The target was a JAB domain-containing protein from a Candidatus Lokiarchaeota archaeon, and the sequence used may represent just one domain. Its binding site was a largely hydrophobic patch of helix, strand and loop, bordered by charged side chains.

Target sequence: MEVFLILKFEKDIILFLPNSILKQMEDCVESAYPNEACGLAFGKREQINNPKEKNDFLYYFNIERFNCIDSDKKSPIAFLIENVEKLNQIYHEAHQKFNMKLVSIFHSHPSGNYPSGVDRENMERLQNSGLKLFQFIIWTIMDAENKDVKGFIFLNNEINQVEVKIKNSK

Starting binder, an 86-residue helical miniprotein: MTDQEDFQMYILAQGIKEYILKDRTDLGDKEKKKLIDKVVDKLLKEPEKYYPVLLEIEEKFEKKGKKATLKDKAKKMTEVIEKEDQ

Predicted starting complex, target first:
């Protein structure tokens, strides 16, 4: 179980995205284009003492596994309805086999990488839900044209951009 | 509720949206949006209340020798929540 004592500021959050997983996200987006791609990212969350500020914390969201939600459909919602067994299998494998938590919900826009009005509605609804799984989820959004990725977290009834660091694997 | 149960409720919420959008041809667009907001908000705000209802829906299909589809669950759960509005 991951425990965050107090998460107050988006500036204390860093999402670590391995370059190999960024490549999987790019492939997912290209496979879905011109439709929006959708995926789930799993890994671990950590609370770390801030080495530059005493009595302060950094919150590391480490992506370790990514699953593209493969779809022949024009809408992520339609895909979810048709592939519920696949989604349950993906989540079960990450949780039971790899002991990973859901860290990020991923999708793409045909152009741009900022949340839409529909994205904000989804973020707000999950933030205000009784589903504890979604309390500390980073939403990753990729611009399908240039493959730039940004991360967002819904905190204090606001969308906040967080730092995304690409990790080079050796 | 476990993380797996939370995930199942999230998936059900998406199924409810799709069911209302595609299958409730008795409703106009404004009415569909109002119903989606009502049903999904109730489901997600009180998941501990509605998870047992989901299990009851699944059990009824199993007694008939069937596995409930997401569409089946979405339809039945929507009906339950619509009825609570009295």
């Amino acid at each position: 179980m991951e425990v965050f004592l107090i998460l107050k500021f988006e500036k204390d959050i860093i999402l670590f995205l391995p370059n190999s997983i960024l490549k999987q996200m790019e492939d997912c987006v290209e496979s879905a284009y011109p439709n929006e791609a959708c995926g789930l990212a799993f890994g671990k969350r950590e609370q770390i003492n801030n080495p530059k500020e005493k009595n302060d914390f950094l919150y590391y969201f480490n992506i370790e596994r990514f699953n593209c939600i493969d779809s022949d459909k024009k809408s992520p919602i339609a895909f979810l309805i048709e592939n519920v067994e696949k989604l349950n299998q993906i989540y079960h494998e990450a949780h039971q086999k790899f002991n990973m938590k859901l860290v990020s919900i991923f999708h793409s826009h045909p152009s741009g990488n900022y949340p839409s009005g529909v994205d904000r509605e989804n973020m707000e609804r999950l933030q205000n839900s009784g589903l504890k799984l979604f309390q500390f989820i980073i939403w990753t959004i990729m611009d399908a044209e240039n493959k730039d990725v940004k991360g967002f977290i819904f905190l204090n009834n606001e969308i906040n951009q967080v730092e995304v660091k690409i990790k080079n694997s050796k | 509720m476990t993380d797996q149960e939370d995930f199942q409720m999230y998936i059900l919420a998406q199924g409810i949206k799709e069911y209302i959008l595609k299958d409730r041809t008795d409703l106009g667009d404004k009415e569909k949006k109002k119903l989606i907001d009502k049903v999904v908000d109730k489901l997600l705000k009180e998941p501990e209340k509605y998870y047992p209802v989901l299990l009851e829906i699944e059990e009824k299909f199993e007694k008939k020798g069937k596995k409930a589809t997401l569409k089946d669950k979405a339809k039945k759960m929507t009906e339950v929540i619509e009825k609570e509005d009295q």

The binder's first helix lay across the patch, with Phe7, Tyr10 and Ile11 facing inward, while its second helix ran past the target's Glu121 and Arg125. Each variant was built from, and compared with, the best design up to that point, called the working design. All structures and binding effects described here were computed, not measured in experiments.

The predicted effect on affinity of p.Tyr10Phe/p.Val40Ala was severely detrimental. Tyr10 had rested against the target's Leu126 and Phe134, and Val40 against its Arg125. The variant lost a hydroxyl at one position and hydrophobic bulk at the other, and could not be placed reliably on the target. Neither change could be blamed individually.

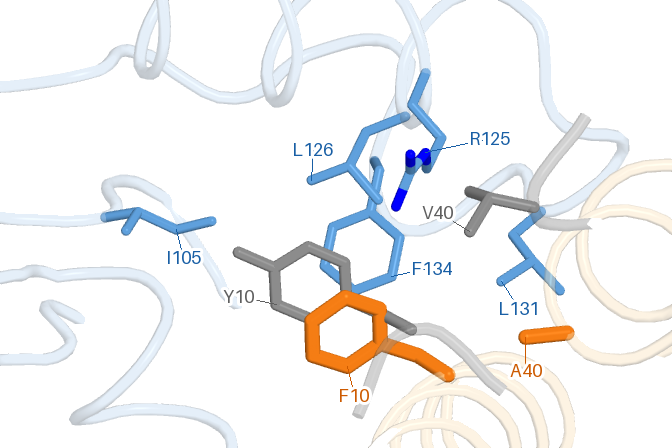
Close-up of p.Tyr10Phe/p.Val40Ala with target Arg125, Leu126 and Phe134; old side chains are gray, new ones orange and target residues blue. These views use one predicted model apiece and draw its polar contacts as dashes; the text counts only contacts that most of the models share.

The model suggested that p.Asp6Ser left affinity far lower than before. Asp6 had lain against the target's Leu131 and Leu133 and hydrogen-bonded to the backbone of Lys132 and Leu133. With serine, no dependable binding geometry emerged. A carboxylate can accept several hydrogen bonds from a loop backbone, which one short hydroxyl probably could not reproduce.

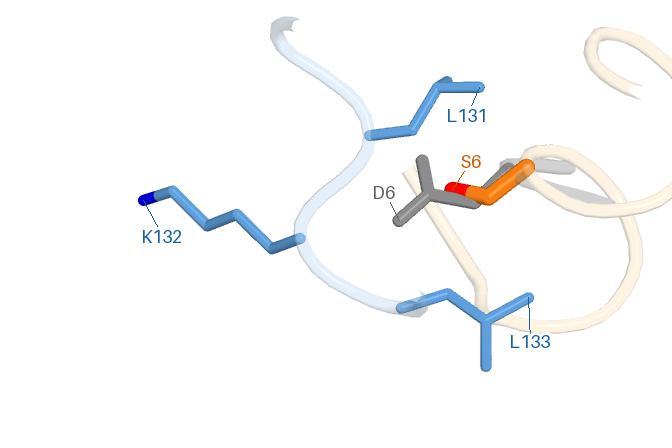
Close-up of p.Asp6Ser with target Leu131, Lys132 and Leu133.

According to the prediction, p.Asp3Gln/p.Val40Tyr bound much worse than the working design. Asp3 had formed a salt bridge with the target's Lys101 and touched its Leu133. Glutamine removed that charge, while tyrosine put a large ring where valine had met the target's Arg125. Either might have contributed, and the resulting complex was too uncertain to tell.

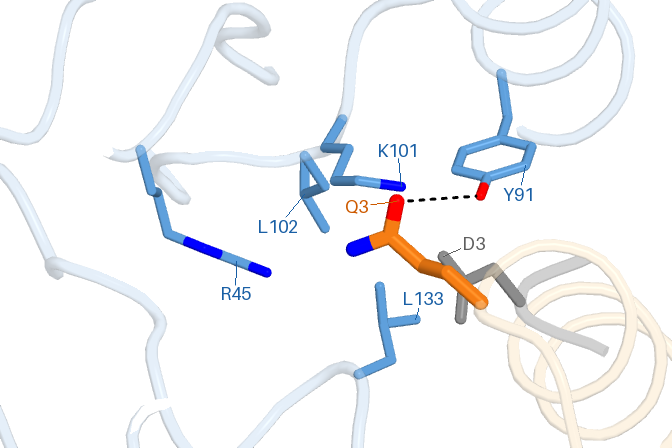
Close-up of p.Asp3Gln with target Tyr91, Lys101 and Leu133.

For p.Asp41Ser, the computed effect on affinity was strongly detrimental. Asp41, on the second helix, had paired with the target's Arg125, and a neutral serine cannot form a salt bridge. This change alone left the binder without a credible placement, suggesting that the charge pair helped anchor the helix.

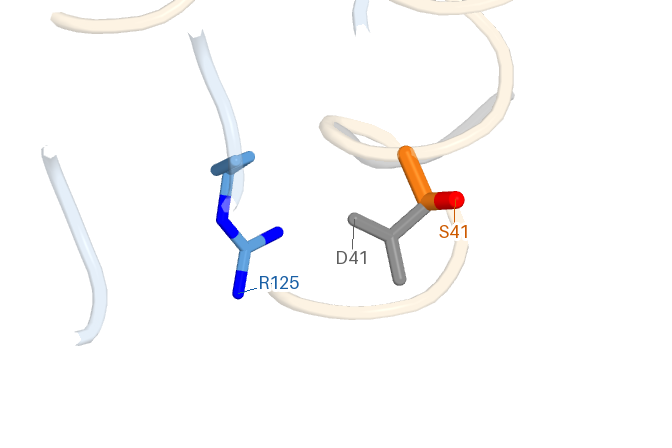
Superimposed view of p.Asp41Ser with target Arg125.

Modelling indicated that p.Asp6Leu/p.Phe7Gln left affinity much lower. Leucine could not supply Asp6's hydrogen bonds to the target backbone, and glutamine put a polar amide where Phe7 had nestled among the target's Leu40, Leu87, Tyr91 and Leu133. Both looked like chemical mismatches, although the unresolved complex could not separate their costs.

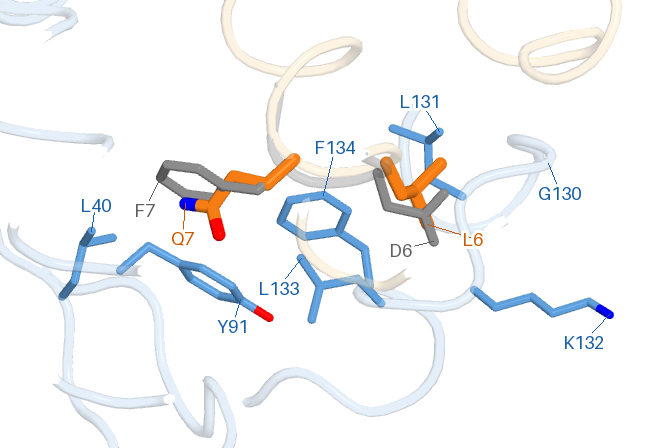
Superimposed view of p.Asp6Leu/p.Phe7Gln with target Leu40, Tyr91, Lys132 and Leu133.

The p.Asp6Ile/p.Lys22Glu variant was predicted to bind far worse than the working design. Lys22 had only grazed the target's Ala78, whereas isoleucine again removed the carboxylate that held the target loop. No trustworthy arrangement was found. Given the serine result, losing Asp6 was the likelier cause, though the charge reversal may have added to it.

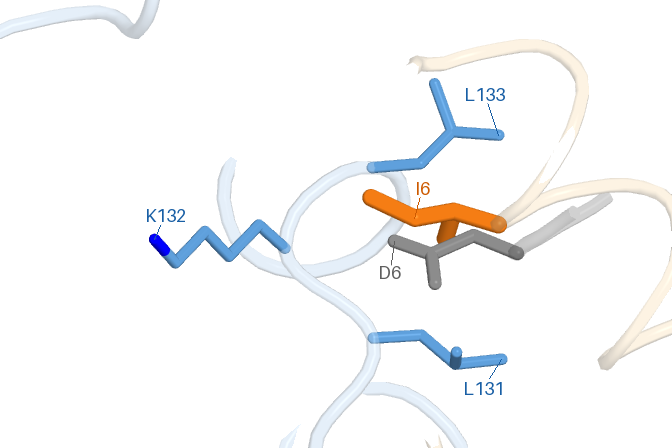
Close-up of p.Asp6Ile with target Leu131, Lys132 and Leu133.

The expected effect on affinity of p.Glu18Asp was sharply detrimental. Glu18 had leaned against the target's Ala78 and Ile81 without forming a salt bridge, and the aspartate variant had no well-defined bound position. Removing a methylene kept the charge but shortened the side chain, suggesting that reach and nonpolar surface mattered here. Aspartate is also less favorable in helices.

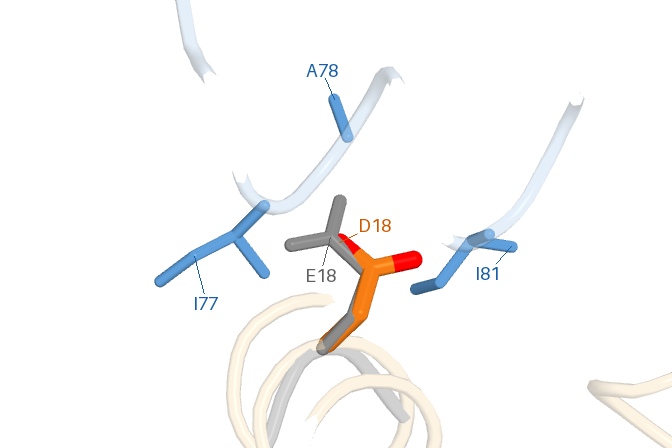
Superimposed view of p.Glu18Asp with target Ile77, Ala78 and Ile81.

The model suggested that p.Tyr10Glu/p.Ile36Val left affinity far below its previous level. Ile36 had made no consistent contact with the target, but glutamate replaced the ring that met the target's Leu126 and Phe134. The model could not settle on a complex. Burying a charge in hydrophobic surroundings was a plausible cause, although that change was not isolated.

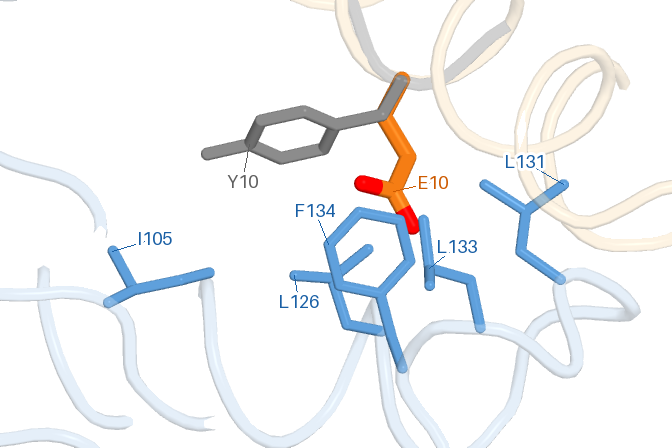
Superimposed view of p.Tyr10Glu with target Ile105, Leu126 and Phe134.

According to the prediction, p.Tyr10Trp bound better than the working design. Tryptophan kept tyrosine's contacts with the target's Leu126 and Phe134 and also reached Ile105, on a target strand. Its larger double ring apparently filled hydrophobic space that tyrosine had left open. This variant became the working design.

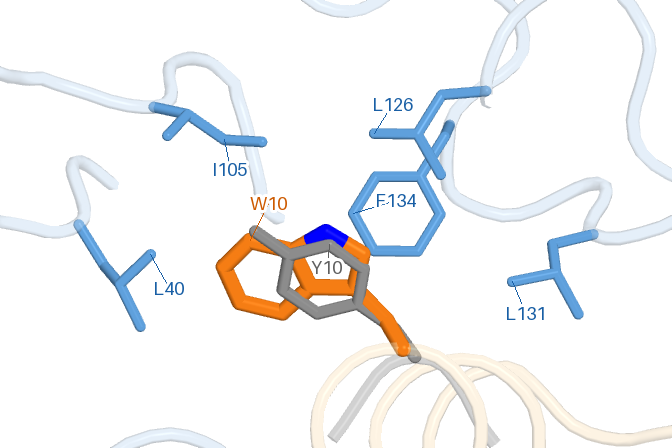
Close-up of p.Tyr10Trp with target Ile105, Leu126 and Phe134.

For p.Gln14Asn, the modelled effect on affinity was detrimental. Gln14 had rested on the target's Leu80, whereas Asn14 met the target's Lys8 in a different binding arrangement. The shorter amide may have supported the original fit less well, but because the whole binder moved, the new contact said little about why.

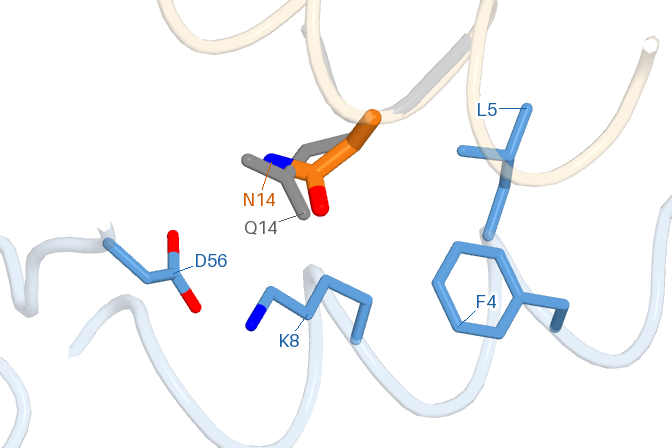
Superimposed view of p.Gln14Asn with target Phe4, Leu5, Lys8 and Asp56.

The calculation suggested that p.Asp3Leu/p.Leu44Gln left affinity greatly reduced. In this working design, Asp3 simply touched the target's Leu133. Leu44 lay against the target's Arg125 and Leu131, with a backbone-to-backbone hydrogen bond to Gly130. Glutamine could in principle keep that bond but offered a more polar surface. The binder's placement became unreliable, and either change could have been responsible.

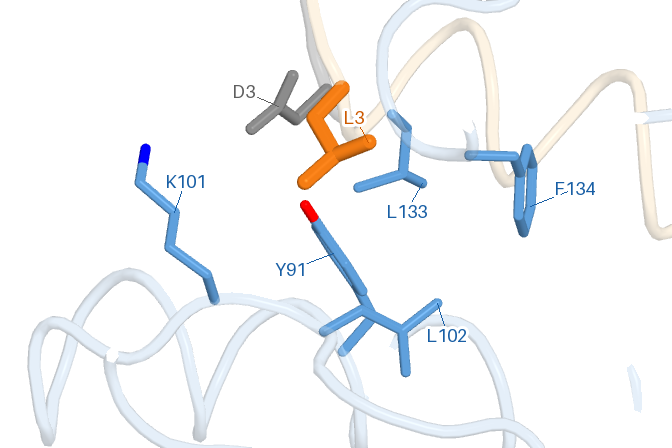
Superimposed view of p.Asp3Leu with target Tyr91, Lys101 and Leu133.

The p.Asp3Leu/p.Gln4Arg variant was predicted to bind much worse than the working design. Asp3 and Gln4 had touched the target's Leu133 and Tyr91, respectively. The binder now sat differently, with Leu3 against the target's Arg45 and Phe136. Arg4 hydrogen-bonded to the target's Gln135 and touched Phe136 and Lys132, bringing positive charges close together. The new contacts evidently did not compensate for the original fit.

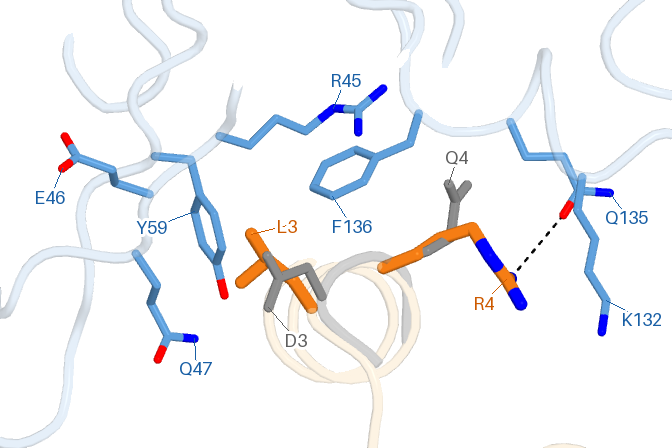
Superimposed view of p.Asp3Leu/p.Gln4Arg with target Arg45, Lys132, Gln135 and Phe136.

No appreciable effect on affinity was expected for p.Asp37Gln. Asp37 had formed a salt bridge with the target's Arg125 while sitting near the like-charged Glu121, so neutralizing it might have removed both an attraction and a repulsion. However, the binder repositioned and Gln37 merely brushed the target's Asn55, making that explanation doubtful. The change was not kept.

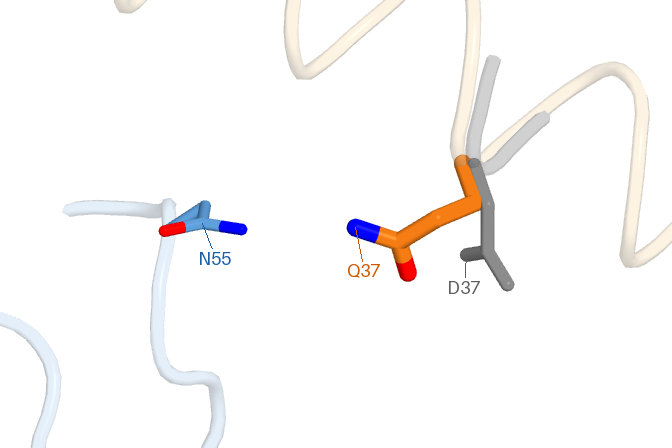
Superimposed view of p.Asp37Gln with target Asn55.

The model suggested that p.Glu18Tyr/p.Leu44Tyr left affinity higher than before. Glu18 had by then touched only the target's Ile81, whereas Tyr18 covered Ile77, Ala78 and Ile81. Tyr44 preserved leucine's contacts and backbone hydrogen bond, and added the target's Leu126 and Ser129. An unfavorable approach between binder Lys17 and target Arg125 also disappeared. Broader packing by the rings probably helped, though their separate contributions were unknown. Both joined Trp10 in the working design.

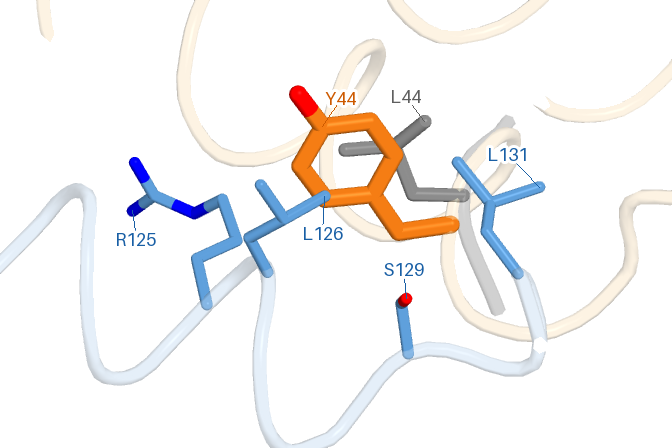
Close-up of p.Leu44Tyr with target Arg125, Leu126, Ser129 and Leu131.

According to the prediction, p.Asp3Glu/p.Gln4Glu bound worse than the working design, in which Asp3 again paired with the target's Lys101. Glu3 kept that salt bridge and gained another with Arg45. But the binder shifted, and positions 3 and 4 left the target's Leu133 and Tyr91 for Phe136. An extra salt bridge did not ensure a better complex.

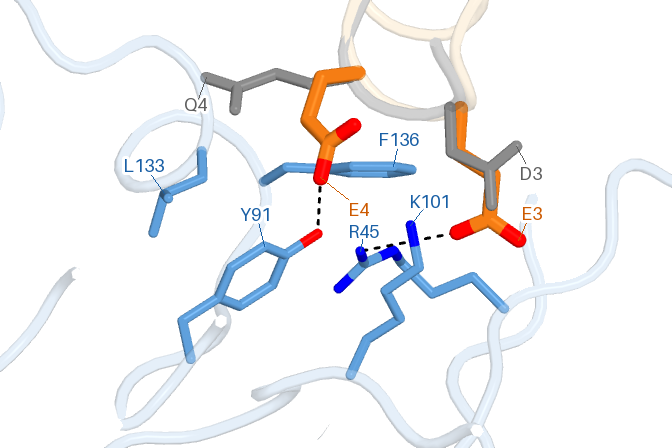
Superimposed view of p.Asp3Glu/p.Gln4Glu with target Arg45, Tyr91, Lys101, Leu133 and Phe136.

For p.Asp3Asn/p.Ile11Val, essentially no effect on affinity was predicted. Asn3 stayed against the target's Leu133 but lost the Lys101 salt bridge. Val11 kept the target's Leu87 but no longer reached Val84, and binder Gln14 lost touch with target Leu80. These contacts therefore seemed dispensable in this setting, but neither change was carried forward.

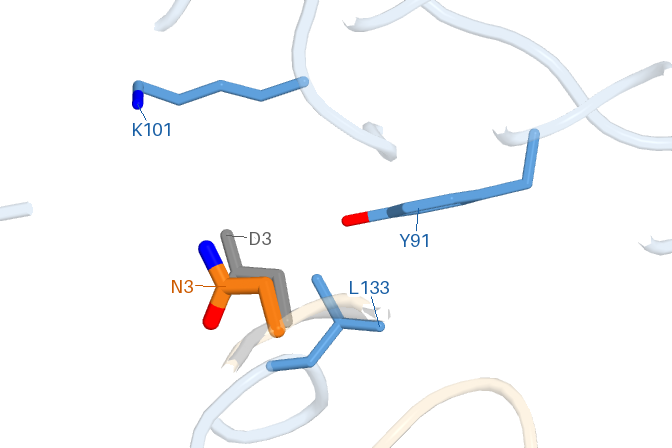
Close-up of p.Asp3Asn with target Tyr91, Lys101 and Leu133.

Modelling suggested that p.Trp10Phe/p.Leu21Gln left affinity lower than before. Position 21 had no lasting target contact in either form. Trp10 had by then also reached the target's Leu40, whereas Phe10 lost both Leu40 and Ile105, keeping Leu126 and Phe134. Elsewhere, Lys17 lost its hydrogen bond to target Asn122, Tyr18 left target Ala78, Phe7 gained target Asn88, and Leu70 exchanged target Ile81 for a backbone hydrogen bond to Glu85. An underfilled pocket was the likeliest explanation, though position 21 might have contributed.

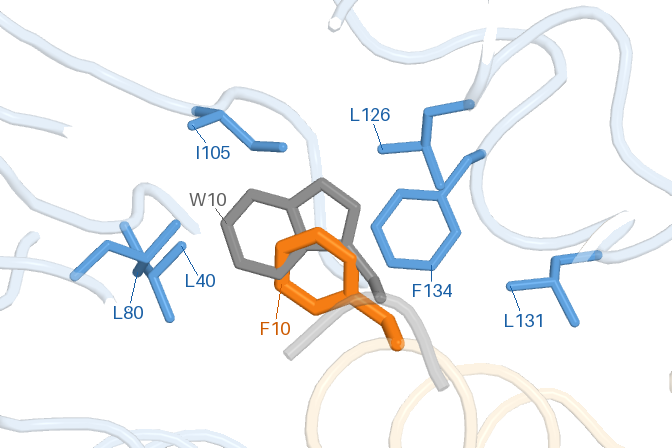
Close-up of p.Trp10Phe with target Leu40, Ile105, Leu126 and Phe134.

The p.Asp3Ile/p.Leu70Thr variant was predicted to bind worse than the working design. Ile3 touched the target's Leu133 but could not pair with Lys101. On the fourth helix, Leu70 had spanned the target's Ile81 and Val84, while Thr70 reached only Val84. Binder Gln14 and Tyr18 also lost target Leu80 and Ala78, respectively. Since Asn3 had been tolerated without the salt bridge, reduced packing around position 70 was a reasonable but unproven suspect.

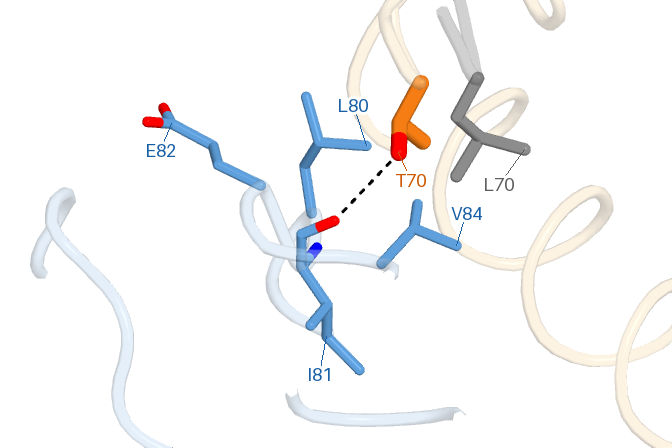
Close-up of p.Leu70Thr with target Leu80, Ile81 and Val84.

The best design overall carried p.Tyr10Trp/p.Glu18Tyr/p.Leu44Tyr. It was predicted to bind far better than the starting binder, with a confidently modelled interface.

Final sequence: MTDQEDFQMWILAQGIKYYILKDRTDLGDKEKKKLIDKVVDKLYKEPEKYYPVLLEIEEKFEKKGKKATLKDKAKKMTEVIEKEDQ

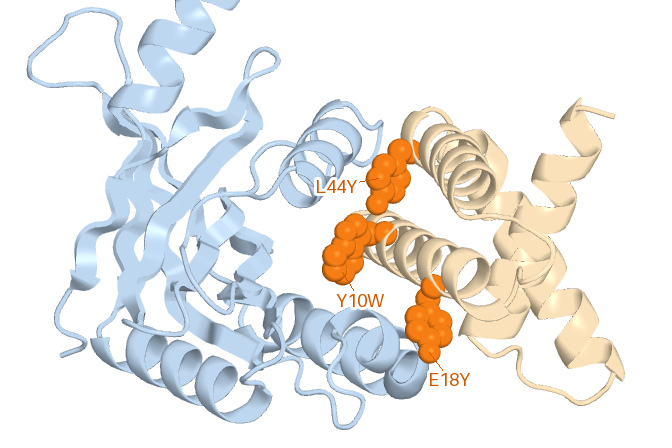
The whole final complex, with the target pale blue, the binder pale orange and side chains that differ from the start shown as orange spheres.

Taken together, the predictions favored large aromatic side chains over this target's hydrophobic patch. Tryptophan was the clearest preference, at binder position 10, where it reached the target's Leu40, Ile105, Leu126 and Phe134. Tyrosines at 18 and 44 were favored as a pair, one covering the target helix around Ile81 and the other the region from Arg125 to Leu131. Phe7 and Leu70 supplied further hydrophobic contact and appeared worth retaining, although neither was changed alone.

The predictions also favored keeping Asp6 for its hydrogen bonds to the target backbone, Asp41 for its salt bridge to target Arg125, and the full length of Gln14. Positions 3 and 11 tolerated the conservative pairing of asparagine and valine. The changes to avoid were shortening the side chains at 14 or 18, removing the carboxylates at 6 or 41 and, less certainly, putting a smaller ring at 10 or polar groups into the hydrophobic positions 7, 10, 44 and 70.